# Mutating a nanobody against glutamate 5-kinase

The target is glutamate 5-kinase from Bacillota.

Target sequence: MRQKVTTQNKIVIKIGSSSLTHESGLIDLWKMESLVRQIVNIHNSGKKVIVVSSGAIAAGMGKMHLSERPQSIPEKQAAAAVGQSTLMHMYEKFFSEYGITVAQVLLTKEDMYEETRREHCTNALNTLIKHNIIPIINENDVVAIDEIKVGDNDTLSAEVCKMISFECLIILSDINGVYDKDPRQNPDAVQIFEIDDIRALDKIDASDSNTSVGTGGMITKFNAARLLAPSKINLLIINSQVDHILDRTLEGEKLGTFFHFSNSY

Starting nanobody, numbered sequentially rather than by an antibody scheme: QVQLAESGGGLVQPGGSLRLSCSASGGSFSVYDMGWYRQAPGKQRELVASISNTKNGVTNYADSVKGRFTISRDNVEKRVYLEMNNLKPEDTAVYYCNAEKFGKHYWGQGTQVTVSS

A model of the two together, with the target as the first chain:
């Protein structure tokens, strides 16, 4: 079944903050260079790539020398503004080493809910892709408030896939994928390598007996999967700490969890 | 927010056909995944058919209705349709139009479909 992965030509890649930064919030040059090089390889192989990047707040905390995560909305917005500038500067630098132009795209929930704005975003992204420019998308944290926030980049990346009609979402995470039950509470938990029916997630949620799955980050990934299922857009959840993870995954190696909704319903 | 109104329900004999229609107002219709659900007395509401908001309009059907029902949407007229053929008594239910965005569901008032001799 992993042969389906090798034929995906239009891919959104979501990059989590831990994949780009040290604990301090400063850019981890080796991590970022490795991911950029792999994305360049994918791009040069003829695939269309959109990147959804996290890490702005964490990078901003590091640059502002904050010891704790900001709790207030204005402090989070300030850290995101400082960090987003840093992240885009480094992306531009690393991609330019390979002659590839990147573009910053900042979106809000309203941009994707409102029909005219959604159409404008779609047209702009298609135009960038046509010119062989890799869009790098993040939520516009400075202007996003709780009411209009998408809430997380897993959900944002899923909606981008739907908006632009891309075939596959790859979520780079700090976990190996989906387990049949919370591995922190169940030492006999078994990793699930393939999910072909979205209803399988209902059983995993039920086995935990609470709305907070043992890994809070997994809730947003399940939400992304549920958003993609009606459109039958494929999803991969893979561990960014595995060497050459993107190249190996796209060559069909059995890594992480592959969602292919061919048997949903 | 989007508002939905169903029409086209009624009484029909087994083997007959009906066409349900759902009109949408107040909102950006093309951004919603659309669907039809049904609820028989004493049963839970269940998905019958869905059609995505993607360019290709990907459709999904419950196994019990595959080959008999067809969902379609018209983004210009802001309508969703359910063509129901070869109707069976077990299809008797209140049918609800559904619009979904970001996991949030919006519902119509429902239309009764009764299949009886």
């Amino acid at each position: 079944m992993r042969q389906k992965v090798t034929t995906q030509n239009k891919i959104v890649i979501k990059i989590g903050s831990s994949s780009l930064t040290h604990e301090s919030g400063l850019i981890d040059l080796w991590k970022m260079e490795s991911l950029v090089r792999q994305i360049v390889n994918i791009h040069n192989s003829g695939k269309k790539v959109i990147v959804v990047s996290s890490g702005a707040i964490a990078a901003g905390m590091g640059k502002m020398h904050l010891s704790e995560r900001p709790q207030s909305i204005p402090e989070k917005q300030a850290a995101a503004a400082v960090g987003q500038s840093t992240l885009m500067h480094m992306y531009e630098k690393f991609f330019s080493e390979y002659g590839i132009t990147v573009a910053q795209v900042l979106l809000t929930k309203e941009d994707m809910y409102e029909e005219t704005r959604r159409e404008h975003c779609t047209n702009a992204l298609n135009t960038l892709i046509k010119h062989n420019i890799i869009p790098i998308i993040n939520e516009n944290d400075v202007v996003a408030i709780d009411e209009i926030k998408v809430g997380d980049n897993d959900t944002l990346s899923a909606e981008v896939c739907k908006m632009i009609s891309f075939e596959c979402l790859i979520i780079l995470s700090d976990i190996n994928g989906v387990y049949d039950k919370d591995p922190r509470q169940n030492p006999d938990a078994v990793q699930i390598f393939e999910i072909d029916d979205i209803r399988a997630l209902d059983k995993i949620d039920a086995s935990d007996s609470n709305t907070s799955v043992g890994t809070g980050g997994m809730i947003t990934k399940f939400n992304a999967a549920r958003l993609l299922a009606p459109s039958k857009i494929n999803l991969l959840i893979i561990n960014s700490q595995v060497d050459h993870i993107l190249d190996r995954t796209l060559e069909g190696e059995k890594l992480g969890t592959f969602f292919h909704f061919s048997n949903s319903y | 927010q989007v508002q939905l109104a169903e029409s086209g329900g009624g009484l029909v004999q087994p083997g007959g056909s009906l066409r349900l229609s759902c009109s949408a107002s107040g909102g950006s219709f093309s951004v919603y995944d659309m669907g039809w659900y049904r609820q028989a007395p004493g049963k839970q509401r269940e998905l019958v058919a869905s059609i995505s908001n993607t360019k290709n309009g990907v459709t999904n059907y419950a196994d019990s209705v595959k080959g008999r029902f067809t969902i379609s949407r018209d983004n210009v007229e802001k309508r969703v349709y359910l063509e129901m053929n070869n109707l069976k008594p077990e299809d008797t239910a209140v049918y609800y139009c559904n619009a979904e965005k970001f996991g949030k569901h919006y519902w119509g008032q429902g239309t009764q479909v009764t299949v009886s001799s």

Every structure described here, and every gain or loss in binding, is a computational estimate rather than a measurement.

1. The first design combines S28T in CDR1 with S50R in CDR2, and it is predicted to bind worse than the starting nanobody. One mutation adds a methyl group and the other a long, positively charged side chain. Neither this design nor the start can be placed reliably on the target, so contacts cannot explain the result. Both mutations are dropped.

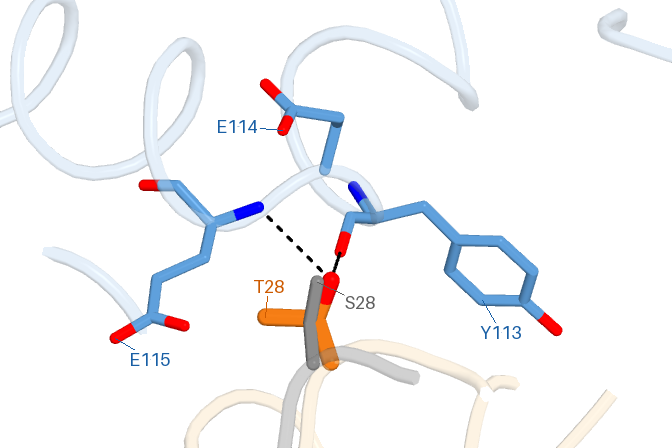
S28T near target Tyr113, Glu114 and Glu115, with the old side chain in gray, the new one in orange and target residues in blue. Here and below, any dashes link polar atoms that lie close in one sampled model; the discussion ignores those that don't recur across predictions.

2. V58S, in CDR2 of the starting nanobody, has a negative predicted effect. A branched hydrophobic side chain gives way to a smaller polar one, but with the binding geometry still uncertain, no particular contact can be blamed. The start remains the best design so far.

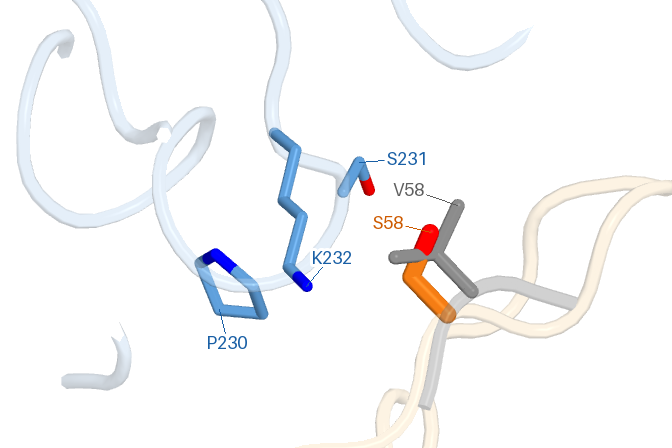
V58S with target Pro230, Ser231 and Lys232.

3. With K101L in CDR3, the nanobody is predicted to bind far better. It now takes up a well-defined position, with its Leu101 resting against target Tyr113. Leucine offers the aromatic ring a nonpolar surface and avoids the cost of stripping water from a charged lysine, which may explain the gain. K101L is carried forward.

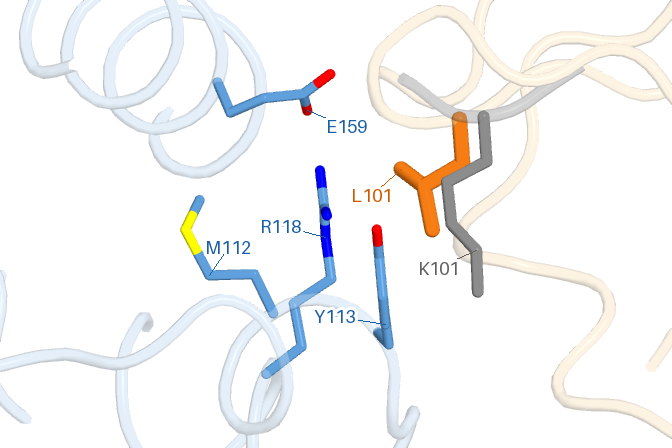
K101L among target Met112, Tyr113, Arg118 and Glu159.

4. Adding S28M and S30E in CDR1 and F102T in CDR3 has a strongly negative predicted effect. In the best design so far, binder Ser28 and Ser30 both hydrogen-bond to target Glu115, while binder Phe102 lies against target Lys109, Met112, Tyr113 and Glu159. The mutant has no dependable placement. Losing a hydroxyl at 28, putting an acid near target Glu115 and removing the aromatic ring could each contribute. None of the mutations is kept.

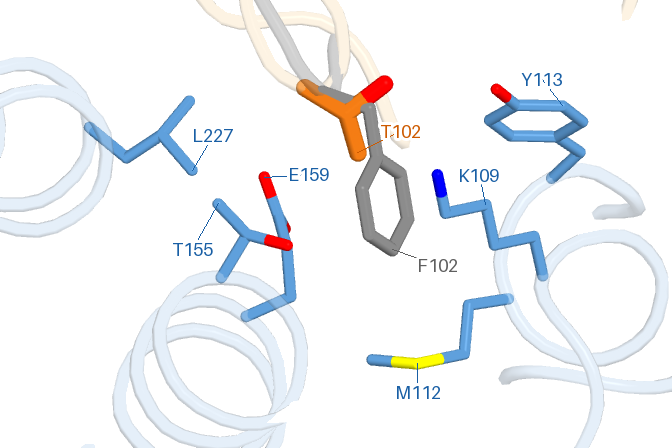
F102T, overlaid on the earlier design's pose, with target Lys109, Met112, Tyr113 and Glu159.

5. A design with three CDR2 mutations, T54L, K55S and V58I, is predicted to bind much worse. Beforehand, binder Thr54 leans on target Lys162, binder Lys55 grazes target Ser165, and binder Val58 fits against target Ser231 and Lys232. Afterward, the nanobody's position is uncertain. The larger leucine and isoleucine may crowd this patch, though their effects cannot be separated from the loss of lysine. All three are discarded.

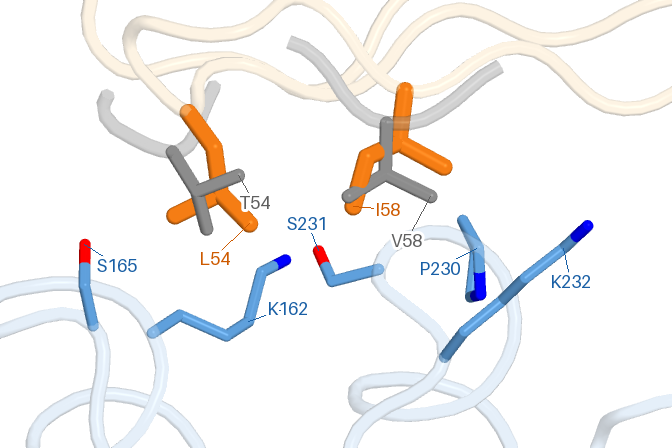
V58I and T54L with target Lys162, Ser165, Ser231 and Lys232.

6. For G103L in CDR3, the predicted effect is positive. Binder Gly103, having no side chain, only brushes target Leu227. Leucine reaches Asn223, Arg226 and Leu227, which line one face of a target helix. The gain probably comes from covering the target leucine and the nonpolar parts of its neighbors. G103L joins K101L in the best design so far.

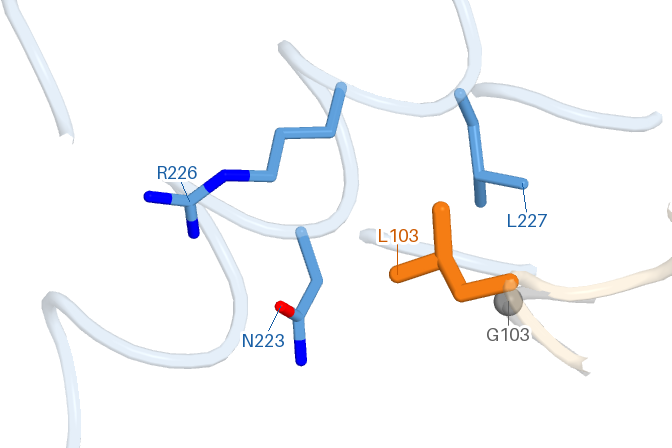
G103L beside target Asn223, Arg226 and Leu227.

7. S28F gives a design predicted to bind worse. The phenylalanine spreads across target Tyr113, Glu114, Glu115 and Arg118, but the serine's hydrogen bond to the backbone of target Glu115 is gone. Nearby, binder Ser30 loses its own hydrogen bond to that glutamate, and binder Val31 no longer rests against it. Wider contact at one position seems a poor trade for disturbing the fit of the loop, and Ser28 stays.

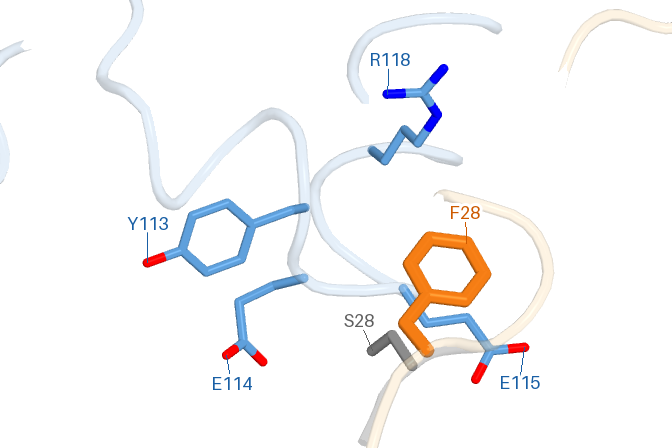
S28F with target Tyr113, Glu114, Glu115 and Arg118.

8. Together, F102G and K104E in CDR3 have a positive predicted effect. The contacts do not explain it. Binder Phe102 sits against target Lys109, Met112, Tyr113 and Glu159, whereas glycine merely skims target Tyr113, Glu159 and Leu227. Neither lysine nor glutamate at binder position 104 makes a lasting contact. The charge reversal might act at a distance, but neither mutation is tested alone. Both are carried forward.

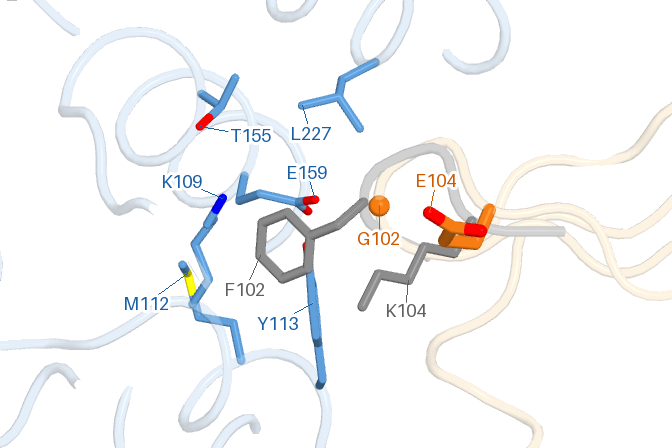
F102G and K104E with target Lys109, Met112, Tyr113, Glu159 and Leu227.

9. The predicted effect of S50K in CDR2 is strongly negative. Binder Ser50 makes only a glancing contact with target Tyr265, yet with lysine in its place the complex no longer has a well-defined arrangement. A lightly contacting residue does not necessarily have spare room around it, and this site may tolerate neither extra length nor charge. Ser50 is retained.

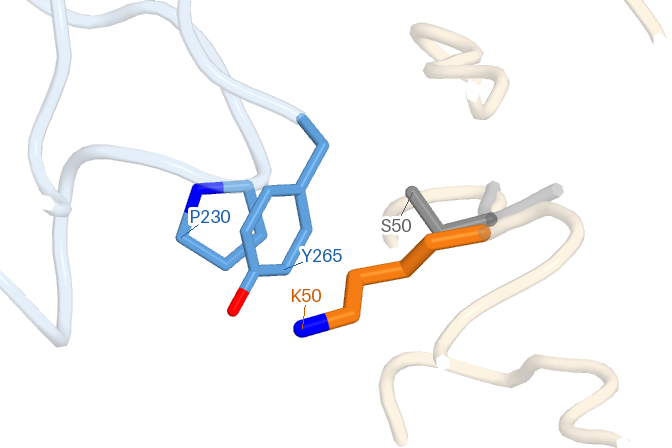
S50K near target Pro230 and Tyr265.

10. With S28R alone, the nanobody is predicted to bind far worse. Serine hydrogen-bonds to the backbone of target Glu115, while the arginine design cannot be positioned with confidence. Like phenylalanine, arginine is much larger than serine, which suggests that CDR1 needs a small residue here to approach the target backbone. The mutation is dropped.

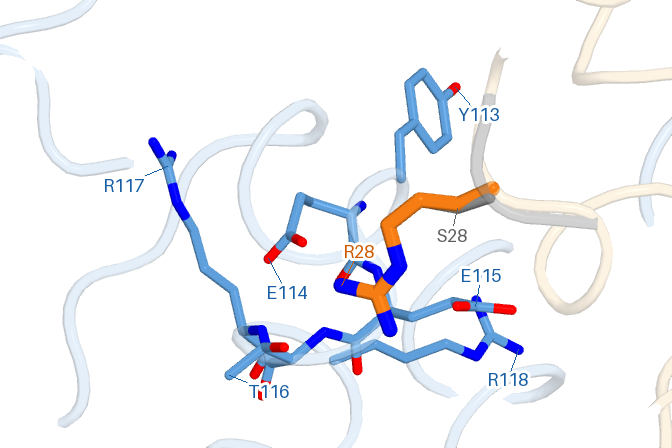
S28R, overlaid on the earlier design's pose, with target residues Tyr113 through Arg118.

11. Combining S28R with S30N and V58Y has a large negative predicted effect. The binder's two serines had held target Glu115 by hydrogen bonds, and its Val58 had covered target Ser231 and Lys232; the mutant has no reliable binding geometry. Because S28R is already very unfavorable alone, this design says little about the other two mutations. The best design so far is unchanged.

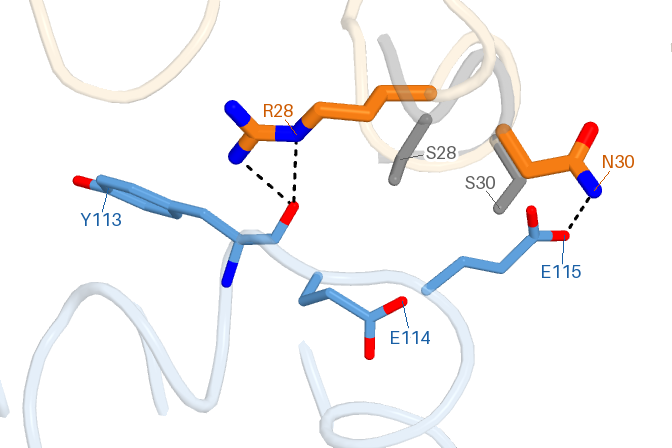
S28R and S30N with target Tyr113, Glu114 and Glu115.

12. A design carrying S50D and the reversion L103G is predicted to bind much worse. Binder position 50 exchanges a faint contact with target Tyr265 for an equally faint one with target Pro230. Glycine at 103 gives up the packing against target Asn223, Arg226 and Leu227, keeping only a trace of contact with the last. That loss agrees with design 6, although the new aspartate may also contribute. Neither mutation is kept.

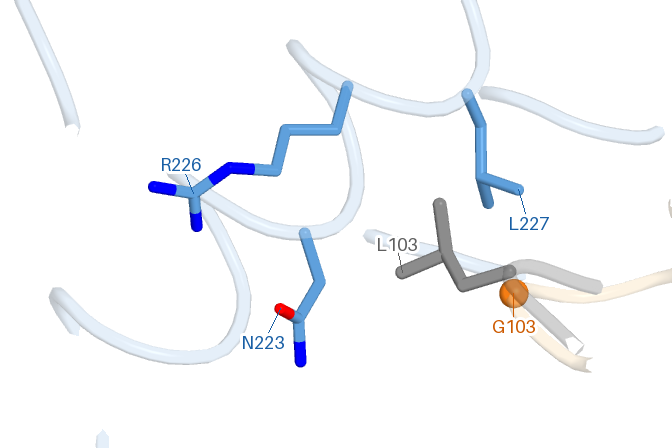
L103G beside target Asn223, Arg226 and Leu227.

13. N53S and G57K in CDR2, together with G102F in CDR3, yield a nanobody predicted to bind better. The restored Phe102 nestles against target Lys109, Met112, Tyr113, Val150, Thr155 and Glu159, and its backbone hydrogen-bonds to that glutamate. Target Tyr113 also gains a backbone hydrogen bond with binder Ser28 and packing from binder Tyr32, though binder Glu100 now sits near the like charge of target Glu159. Binder position 53 still only grazes target Arg118 and Lys162, and position 57 still has no persistent contact. The contacts point to the phenylalanine, but it is not tested alone, and its removal accompanied a gain in design 8. All three mutations are carried forward.

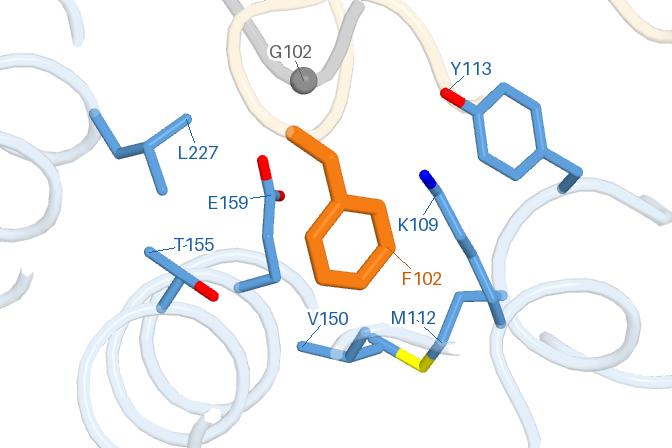
G102F among target Lys109, Met112, Tyr113, Val150, Thr155 and Glu159.

14. For S52I with V58E, both in CDR2, the predicted effect is strongly negative. Binder Ile52 adds target Pro230 to the serine's contact with target Ser231, while binder Glu58 keeps the valine's contact with target Lys232 but loses Ser231. The backbone of binder Lys55 also loses its hydrogen bond to target Ser165, and binder Leu101 no longer presses on target Glu159. Added bulk or charge may shift the nanobody, at a cost that outweighs separating binder Glu100 from target Glu159. Both mutations are discarded.

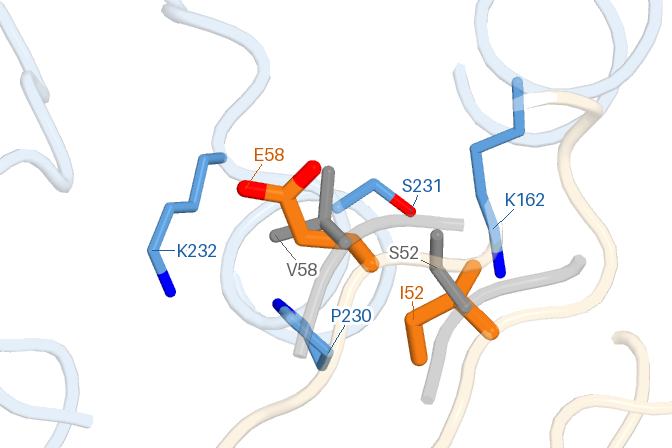
V58E and S52I with target Lys162, Pro230, Ser231 and Lys232.

15. Pairing S28K with V58E produces a design predicted to bind far worse. Binder Lys28 forms a salt bridge with target Glu114 but lacks the serine's hydrogen bonds to the backbone of target Tyr113 and Glu115. Binder Glu58 lies against target Ser231 and Lys232, as valine did, and the backbone of binder Thr59 gains a hydrogen bond to that lysine. Binder Glu100 again parts from target Glu159, but target Tyr113 loses its packing with binder Tyr32 and its hydrogen bond to the backbone of binder Leu101. The new interactions apparently cannot make up for the losses around the target tyrosine. Neither mutation is kept.

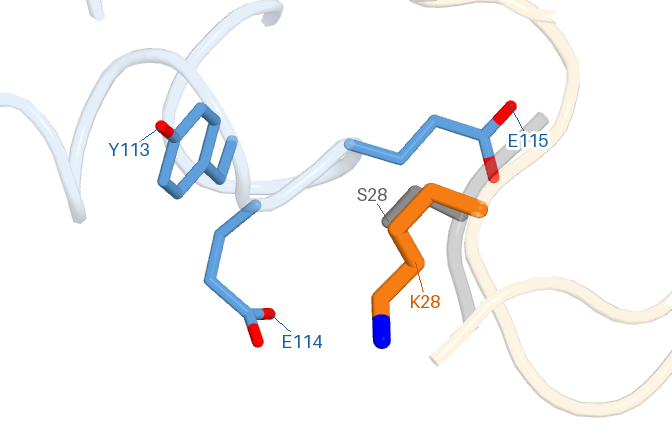
S28K with target Tyr113, Glu114 and Glu115.

The best design overall is design 13, which differs from the start by N53S, G57K, K101L, G103L and K104E. It is predicted to bind far better than the starting nanobody, and its interface is modelled with confidence.

Final sequence: QVQLAESGGGLVQPGGSLRLSCSASGGSFSVYDMGWYRQAPGKQRELVASISSTKNKVTNYADSVKGRFTISRDNVEKRVYLEMNNLKPEDTAVYYCNAELFLEHYWGQGTQVTVSS

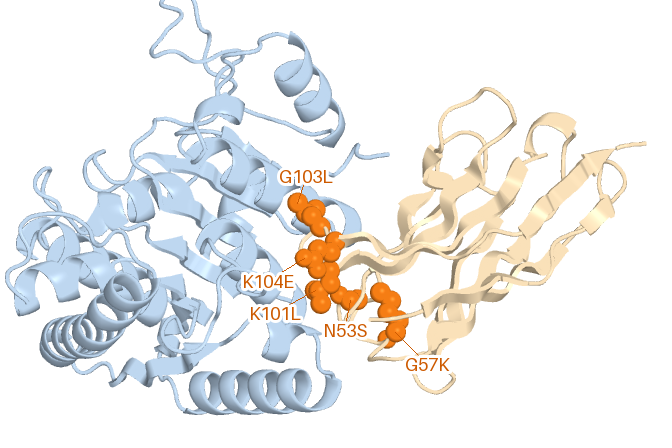
The whole final complex, with the target in pale blue, the binder in pale orange and the side chains that differ from the start as orange spheres.

Against this target, the predictions favor a hydrophobic stretch in CDR3. The clearest evidence is for binder Leu101 against target Tyr113 and binder Leu103 against the target helix bearing Asn223, Arg226 and Leu227, since each improves predicted binding as a single mutation. Between them, Phe102 makes broad contact, although its separate contribution is unresolved. In the final model, binder Glu104 forms a salt bridge with target Lys109 and a hydrogen bond to target Tyr113, suggesting that an acid suits this position. Binder Val31, Tyr32 and Tyr106 gather around the same target tyrosine.

In the other loops, the predictions favor compact side chains. CDR1 does best with serines at 28 and 30, which hydrogen-bond to target Glu115, and its Asp33 pairs with target Lys162. CDR2 does best keeping Ser50, Ser52, Thr54 and the hydrophobic Val58, though positions 52 and 54 are changed only in combinations. The changes to avoid are bulky or charged residues at binder positions 28 and 50, replacement of Val58, and removal of the side chain at 103. New contacts are also disfavored when they come at the cost of the hydrogen bonds around target Tyr113 and Glu115.